Editing a nanobody against a peptidyl-prolyl cis-trans isomerase

A phenylalanine on a surface loop marks the site studied here on a eukaryotic peptidyl-prolyl cis-trans isomerase, an enzyme that speeds rotation about the peptide bond preceding proline. Around it lie histidines, leucines, a methionine and other phenylalanines. The binder was a nanobody, a single antibody domain with three binding loops, CDR1 to CDR3. Nothing was tested at the bench: all structures and changes in binding were computed.

Target sequence: MFGPTATASHVLVKDRARAEALKAEIEADVAGGAPLRAKFARVAEQHSTCPSAKKGGELGAFKPGQMVKEFDAVVFSGEIGAVLGPVDTQFGSHLILVTDREEAKK

Starting nanobody: EVQLQASGGGLVQAGGSLRLSCAASRSFSSFDYTGWYRQAPGKQRELVASIFSDGTTTYPDSVKGRFAISRDNAENTVYLQMNSLKPEDTAVYYCNTQRIPRPPFWGQGTQVTVSS

The predicted pose of the binder on its target:
């Protein structure tokens, strides 16, 4: 009966060009062997303008519809363990990392 | 969930000042962002001031230098100080608060009327 849930983190920056640059940085470092979750969290701590930066960008778990539309769509359709985005909202551009997604159960 | 109550509106002469209050039913420390918005008849709602949990504030050019947002954590209230008011500032003013990127909670509006 219960619907799906997702656990995600994000990096929020003022403009899309900055978000693209940070995405490229994370992807390059991960390709070179850096742990994705640790690198993403470090980038959030250093660059994100959202208060979640202090927690490595962690947003916790949520269900469909509990985020603004643009963010929600990416989280529930995107690949787990990939840097998703940039996604634009009224606050800027987001990079998103889905760390877990539980599908709807029987 | 949080309930917000905006107050402090009224009639003021051009050049005057007014302070709006946005009181929350629970601590603003549970939220990342609080914003003041206004909507004049026939216009879209627009942001006029914002404050983030780290104290960072933003203002559009139309009110910069005249409006100031502040937060009183002990009173669980966010204020909008409006100075040098102009007739074009006439609108219904609203506050919201939000855990980014979750949707915002909105308060009821308070009318500000600036007479020439």
């Amino acid at each position: 009966m219960f619907g799906p849930t997702a656990t995600a983190s994000h990096v929020l920056v003022k403009d899309r060009a900055r978000a693209e640059a940070l995405k490229a940085e994370i992807e390059a470092d991960v390709a070179g062997g850096a742990p994705l979750r640790a690198k993403f969290a470090r980038v959030a701590e250093q660059h994100s303008t959202c208060p979640s930066a202090k927690k490595g960008g962690e947003l916790g778990a949520f269900k469909p519809g509990q985020m603004v539309k643009e963010f929600d769509a990416v989280v529930f359709s995107g690949e787990i363990g990939a840097v998703l985005g940039p996604v634009d909202t009224q606050f800027g551009s987001h990079l998103i990392l889905v760390t877990d997604r539980e599908e709807a159960k029987k | 969930e949080v309930q917000l109550q905006a107050s402090g509106g009224g009639l003021v002469q051009a050049g005057g000042s007014l302070r709006l209050s946005c009181a929350a039913s629970r601590s603003f420390s549970s939220f990342d962002y609080t914003g003041w918005y206004r909507q004049a008849p026939g216009k879209q709602r627009e942001l006029v001031a914002s404050i983030f949990s780290d104290g960072t504030t933003t203002y559009p050019d139309s009110v910069k230098g005249r409006f100031a947002i502040s937060r009183d954590n002990a009173e669980n209230t966010v204020y909008l100080q409006m100075n040098s008011l102009k007739p074009e500032d006439t609108a219904v003013y609203y506050c919201n608060t939000q855990r980014i990127p979750r949707p915002p909670f909105w308060g009821q509006g308070t009318q500000v009327t600036v007479s020439s």

Residues are numbered sequentially along each chain, without an antibody numbering scheme. Each variant was made from, and compared with, the best design so far, called the parent sequence.

Variant 1. The nanobody's Asp32, in CDR1, rested against the target's Pro51 and was changed to Val. Predicted affinity fell, and the edit was dropped. The model could not place the variant reliably, so no new contacts could be read. A greasy side chain might seem a natural partner for proline, but the aspartate may have supplied something more, such as support for the loop's shape.

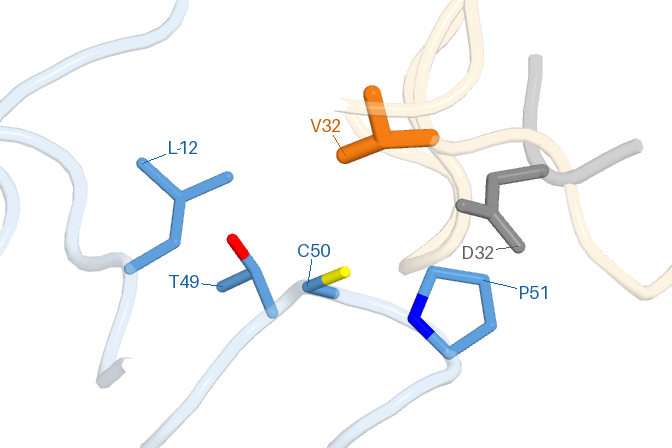
Asp32 to Val near target Cys50 and Pro51, with the old side chain in gray, the new one in orange and the target's residues in blue. In every panel, a dashed line is a polar contact in that particular model; the text follows the consensus of the predictions, so the two can differ.

Variant 2. The edit was Pro101 to Gly, in CDR3. The proline touched the target's Leu59, Met67 and Phe71 and made a backbone-to-backbone hydrogen bond with its Val68. This variant underperformed badly in silico and was discarded. Its position on the target was uncertain. Glycine probably left the hydrophobic pocket empty while loosening a backbone that proline had held in place.

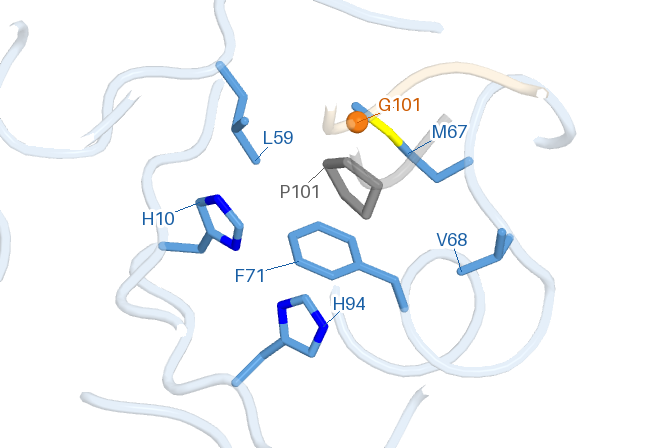
Pro101 to Gly, laid onto the parent's pose, with target Leu59, Met67, Val68 and Phe71.

Variant 3. Asp32 to Tyr put an aromatic ring at the CDR1 position touching target Pro51. The edit was predicted to impair binding and was not kept. No dependable pose emerged. Aromatic rings often stack well against proline, but that possibility apparently did not make up for losing the aspartate.

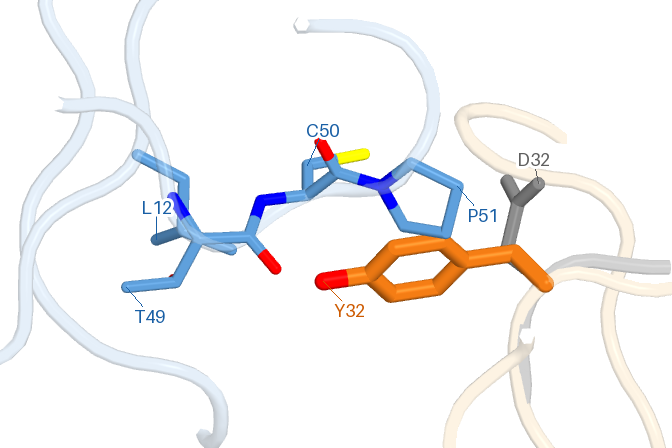
Asp32 to Tyr, superimposed on the parent's pose, near target Cys50 and Pro51.

Variant 4. Three edits came together: Asp32 to Met, Ile100 to Tyr and Pro103 to Val. On the target, Asp32 had touched Pro51, while in CDR3 Ile100 had lain against Cys50 and Phe91, and Pro103 against Met67. The combination underperformed in silico, leaving the parent sequence in place. The complex was too uncertain to interpret. Losing Asp32 could have been enough, but the three effects could not be separated.

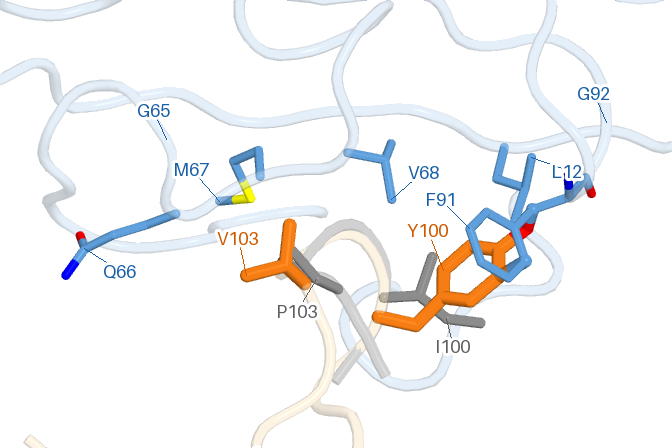
Ile100 to Tyr and Pro103 to Val, with target Leu12, Met67, Val68 and Phe91.

Variant 5. Phe52 to Ser put a small polar group in place of a CDR2 ring that touched target Phe91. Predicted affinity rose, and this variant became the parent sequence. Ser52 had no lasting contact, but the interface rearranged. The nanobody's Tyr33 moved from Phe91 to Pro51, and its Gln98 also left Phe91, while Pro101 gained Phe91 and Arg102 reached the target's Gln66. The benefit may have come from this resettling rather than from the serine itself.

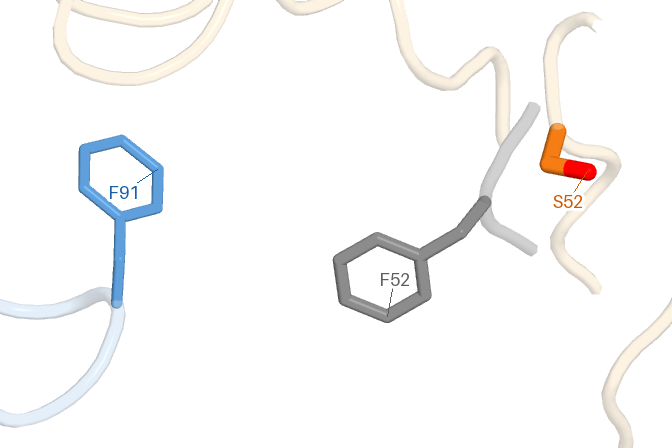
Phe52 to Ser beside target Phe91.

Variant 6. Asp32, still against target Pro51, was changed to Leu. The edit was predicted to diminish binding sharply and was rejected. The model found no convincing arrangement of the two proteins. Leucine resembles aspartate in outline but is nonpolar, which suggested that the carboxylate mattered more than the shape.

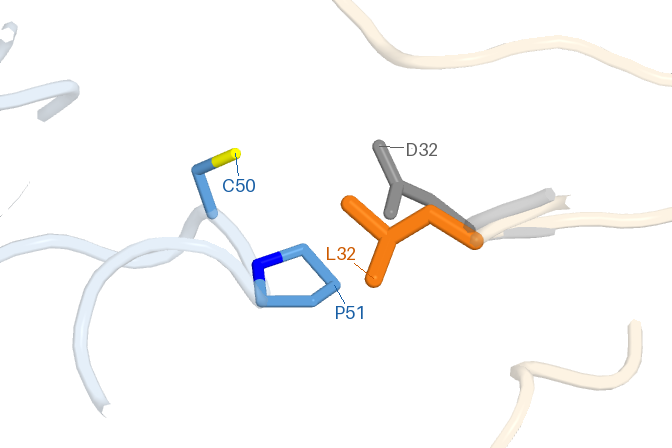
Asp32 to Leu, laid onto the parent's pose, beside target Cys50 and Pro51.

Variant 7. Pro101 to Met altered the residue that now touched the target's Leu59, Met67, Phe71 and Phe91 and hydrogen-bonded to Val68. Predicted affinity fell steeply, so proline stayed. The variant could not be docked with confidence. With both glycine and a long hydrophobic chain faring poorly, the pocket seemed to favor proline's compact, rigid ring, as might be expected of an enzyme that acts on proline.

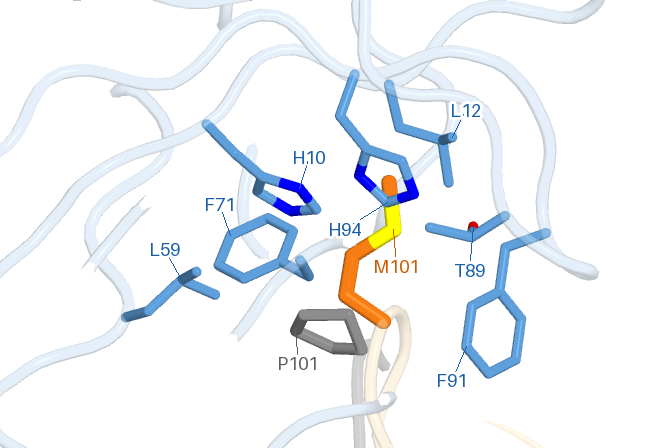
Pro101 to Met, superimposed on the parent's pose, among target His10, Leu59, Phe71 and Phe91.

Variant 8. Arg102 to Gly removed a CDR3 side chain lying along the target's Gln66 and Met67. Predicted binding was essentially unchanged, and the parent sequence was retained. Gly102 only grazed Gln66, Met67, Val68 and Phe91. Elsewhere, Gln98 regained Phe91 and Pro101 reached the target's His94, while Pro103 lost a contact with Val68. Either the arginine contributed little in this setting or the new contacts offset its loss.

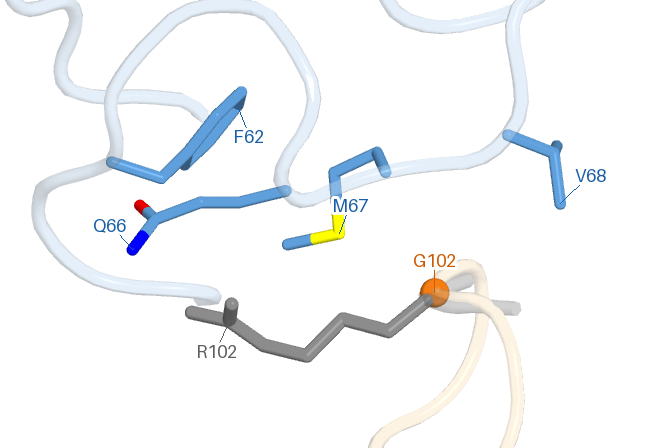
Arg102 to Gly, with target Phe62, Gln66, Met67 and Val68.

Variant 9. This variant combined Asp32 to Ser, Arg102 to Trp and Pro103 to His. The old residues had touched, respectively, the target's Pro51, its Gln66 and Met67, and its Met67 and Val68. Together the edits were predicted to impair binding severely, and none was kept. There was no trustworthy pose to inspect. Two bulky rings may have crowded CDR3, although the loss of Asp32 was an equally plausible cause.

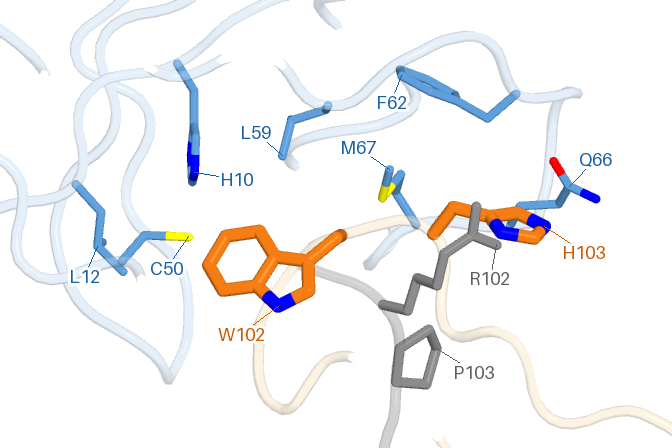
Arg102 to Trp and Pro103 to His, with target Leu59, Phe62, Gln66 and Met67.

Variant 10. The edit was Pro103 to Met, at the position resting on the target's Met67 and Val68. In silico the variant performed about as well as the parent sequence, which it did not replace. Met103 kept both contacts and added a backbone hydrogen bond with Gln66, plausibly because methionine has the amide hydrogen that proline lacks. Arg102 left Gln66 and hydrogen-bonded to the backbone of Leu59, Pro101 gained the target's His10, and Gln98 touched Phe91, while Tyr33 lost Pro51. These gains and losses apparently balanced.

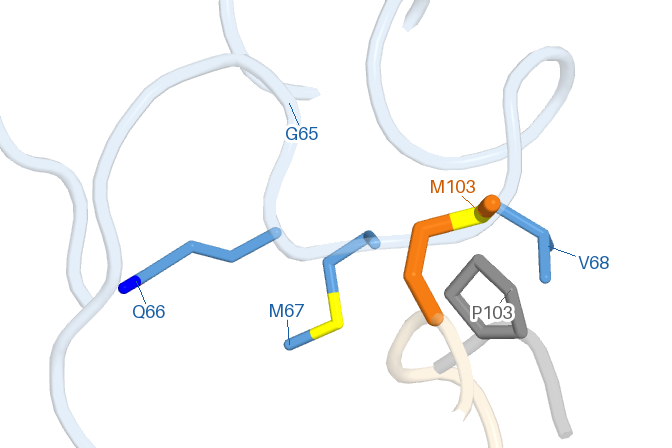
Pro103 to Met, with target Gly65, Gln66, Met67 and Val68.

Variant 11. Asp32 to Tyr, at the contact with target Pro51, was now made in the parent sequence carrying Ser52. Predicted affinity dropped sharply, and the edit was set aside. The binding geometry again remained unresolved. The change in CDR2 had evidently not made the aspartate dispensable.

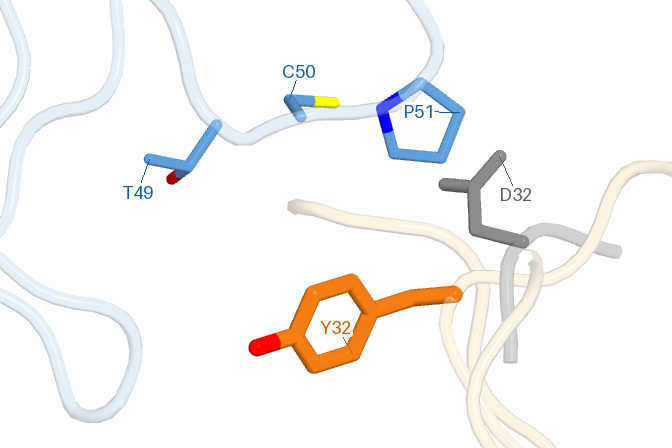
Asp32 to Tyr, with target Thr49, Cys50 and Pro51.

Variant 12. The edits were Tyr33 to Phe in CDR1, Thr58 to Asn in CDR2 and Pro103 to Ala in CDR3. Tyr33 had touched target Pro51, Thr58 had made no steady contact, and Pro103 had touched Met67 and Val68. The variant outperformed the parent sequence in silico, and all three edits were carried forward. Phe33 lay against Phe91, Asn58 still had no regular partner, and Ala103 formed the backbone hydrogen bond with Gln66. As in variant 10, Arg102 traded Gln66 for the Leu59 backbone, Pro101 gained His10, and Gln98 gained Phe91. Ile100 lost Cys50, and Pro101 lost Phe91. Since similar hydrogen bonds had brought no net gain with Met103, the aromatic contact of Phe33 or the smaller alanine may have mattered, but no single edit could be credited.

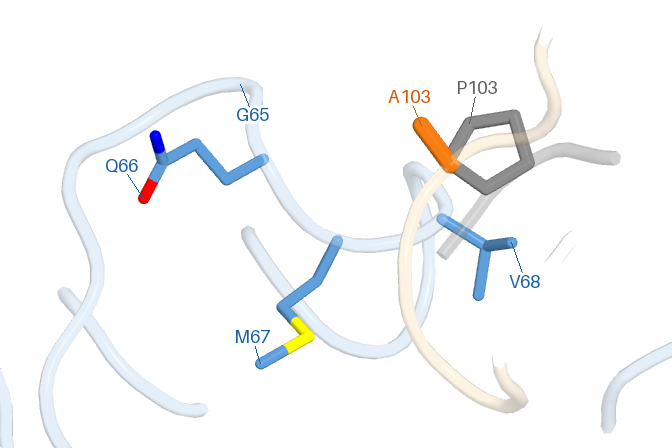
Pro103 to Ala, with target Gly65, Gln66, Met67 and Val68.

Variant 13. Arg102 to Gly was made in the new parent sequence, where the arginine hydrogen-bonded to the backbone of target Leu59 and touched Met67. The edit was predicted to diminish binding greatly and was not adopted. Gly102 merely brushed Gln66, Met67 and Val68. The contrast with variant 8 suggested that the arginine had become valuable once it reached Leu59. Glycine may also have made the loop too flexible now that Pro103 was gone.

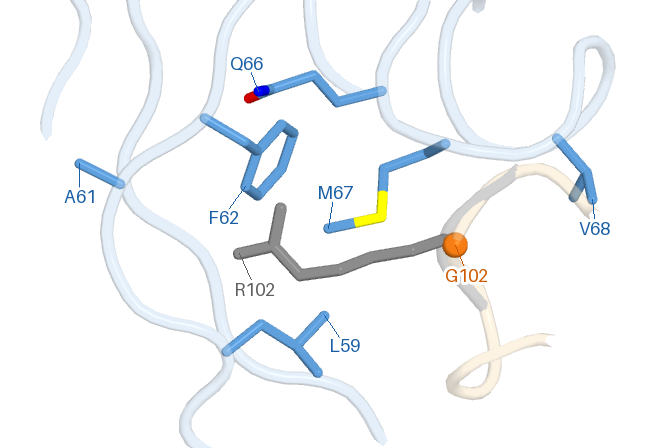
Arg102 to Gly, with target Leu59, Gln66, Met67 and Val68.

Variant 14. Asp32 to Leu changed the residue touching target Pro51, this time with Phe33 as its neighbor. The variant underperformed by a wide margin in silico, and aspartate remained. No credible pose was obtained. The lone contact with Pro51 did not explain this sensitivity, though a role for the carboxylate in shaping or solvating CDR1 would fit every replacement tried.

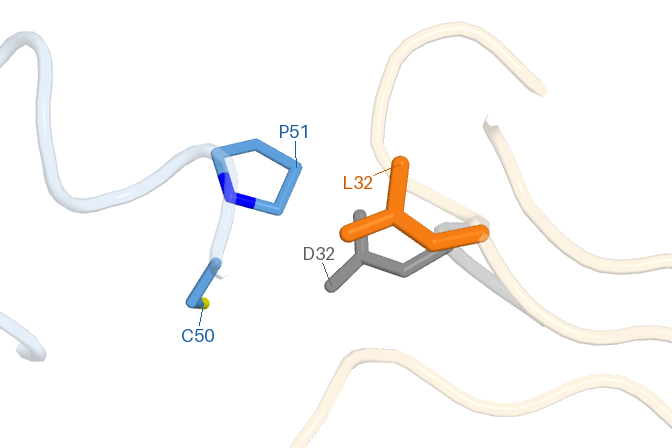
Asp32 to Leu beside target Cys50 and Pro51.

Variant 15. Ile100, whose only steady partner was now target Phe91, was changed to Met. Predicted affinity fell markedly, and isoleucine was retained. Met100 touched more of the target, reaching Leu12 and Cys50 as well as Phe91, and Gln98 gained a hydrogen bond with the target's Gln90. Phe33, however, lost Phe91. That loss, or the exchange of a stiff branched side chain for a flexible one, may have outweighed the added contacts.

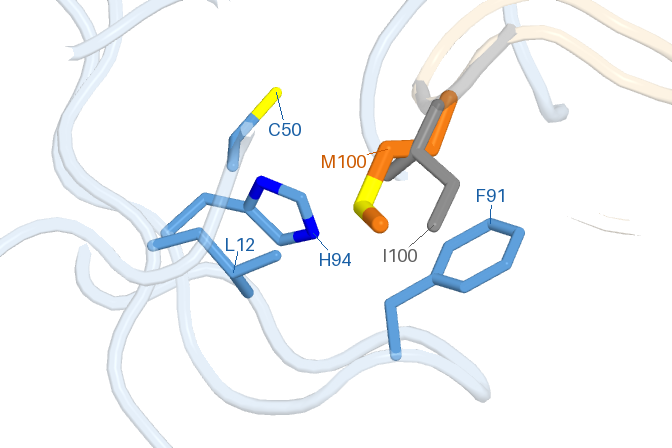
Ile100 to Met, with target Leu12, Cys50, Phe91 and His94.

Variant 16. The edit was Ser52 to Tyr, at a CDR2 position that made no steady contact with the target. It was predicted to boost binding, and the variant became the parent sequence. Tyr52 settled against target Phe91 without other contacts changing, so the added aromatic contact was the likely cause. Yet removing a ring here had helped in variant 5. The difference could lie in tyrosine's hydroxyl or in the changed surroundings, which now included Phe33 and Ala103.

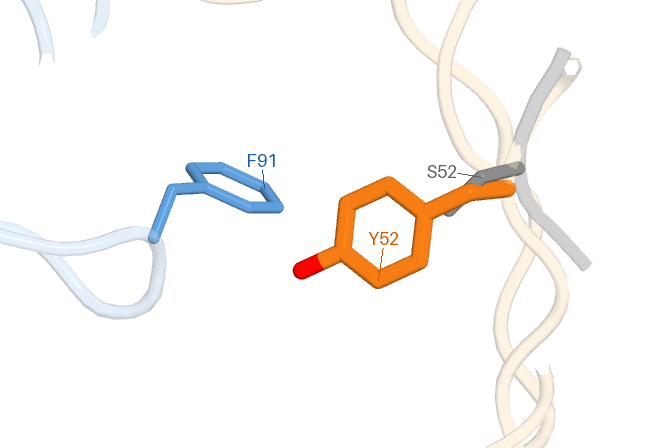
Ser52 to Tyr beside target Phe91.

Variant 17. Phe33 to Tyr, Tyr52 to Trp and Ala103 to Pro were combined. Both old rings had touched target Phe91, and Ala103 had hydrogen-bonded to the Gln66 backbone. Predicted affinity held about level, and the parent sequence stood. Tyr33 and Trp52 both touched Phe91, and Trp52 also reached Pro51. Pro103 touched Met67 but lacked the Gln66 bond. Arg102 lost its Leu59 bond and its Met67 contact, and Pro101 lost His10, but both gained the target's Phe62, and Ile100 regained Cys50. Broader nonpolar contact seemed to compensate for the lost hydrogen bonds.

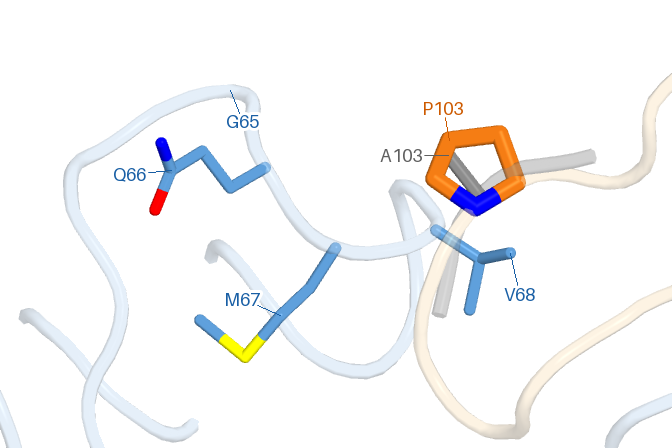
Ala103 to Pro, with target Gly65, Gln66, Met67 and Val68.

The best design overall was variant 16, which carried Tyr33 to Phe, Phe52 to Tyr, Thr58 to Asn and Pro103 to Ala. It far outperformed the starting nanobody in silico. Its interface was modelled with confidence and also included a hydrogen bond from the framework residue Tyr37 to target Gln90.

Final nanobody: EVQLQASGGGLVQAGGSLRLSCAASRSFSSFDFTGWYRQAPGKQRELVASIYSDGTTNYPDSVKGRFAISRDNAENTVYLQMNSLKPEDTAVYYCNTQRIPRAPFWGQGTQVTVSS

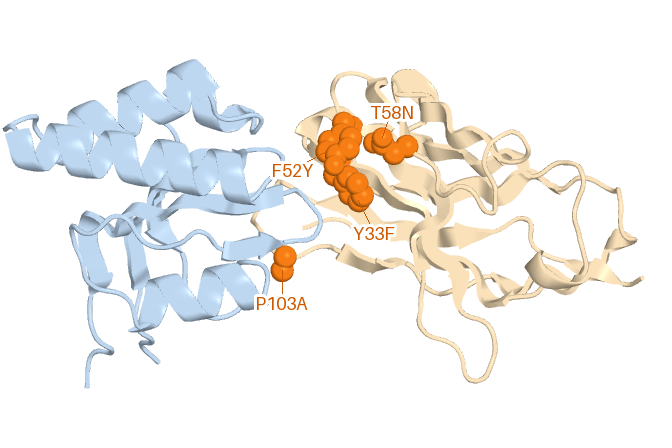
The whole final complex, with the target in pale blue, the nanobody in pale orange and the side chains that differ from the start as orange spheres.

For this target, the predictions favored a binder with proline at position 101, seated among the target's His10, Leu59, Met67 and Phe71 and hydrogen-bonded through its backbone to Val68. They also favored surrounding the target's Phe91 with aromatic rings at binder positions 33 and 52, a branched isoleucine at 100 and glutamine at 98, although the value of a ring at 52 depended on its identity or its surroundings. Aspartate was preferred at 32, beside target Pro51. Position 103 was more tolerant, with alanine or methionine allowing a backbone hydrogen bond to target Gln66, accompanied in both cases by a bond from Arg102 to the Leu59 backbone.

The predictions argued against hydrophobic or aromatic replacements for Asp32, glycine or methionine at 101, methionine at 100, and removing Arg102 once it had reached Leu59. Extra contacts alone did not ensure higher predicted affinity, so each edit had to be judged along with the rearrangements around it.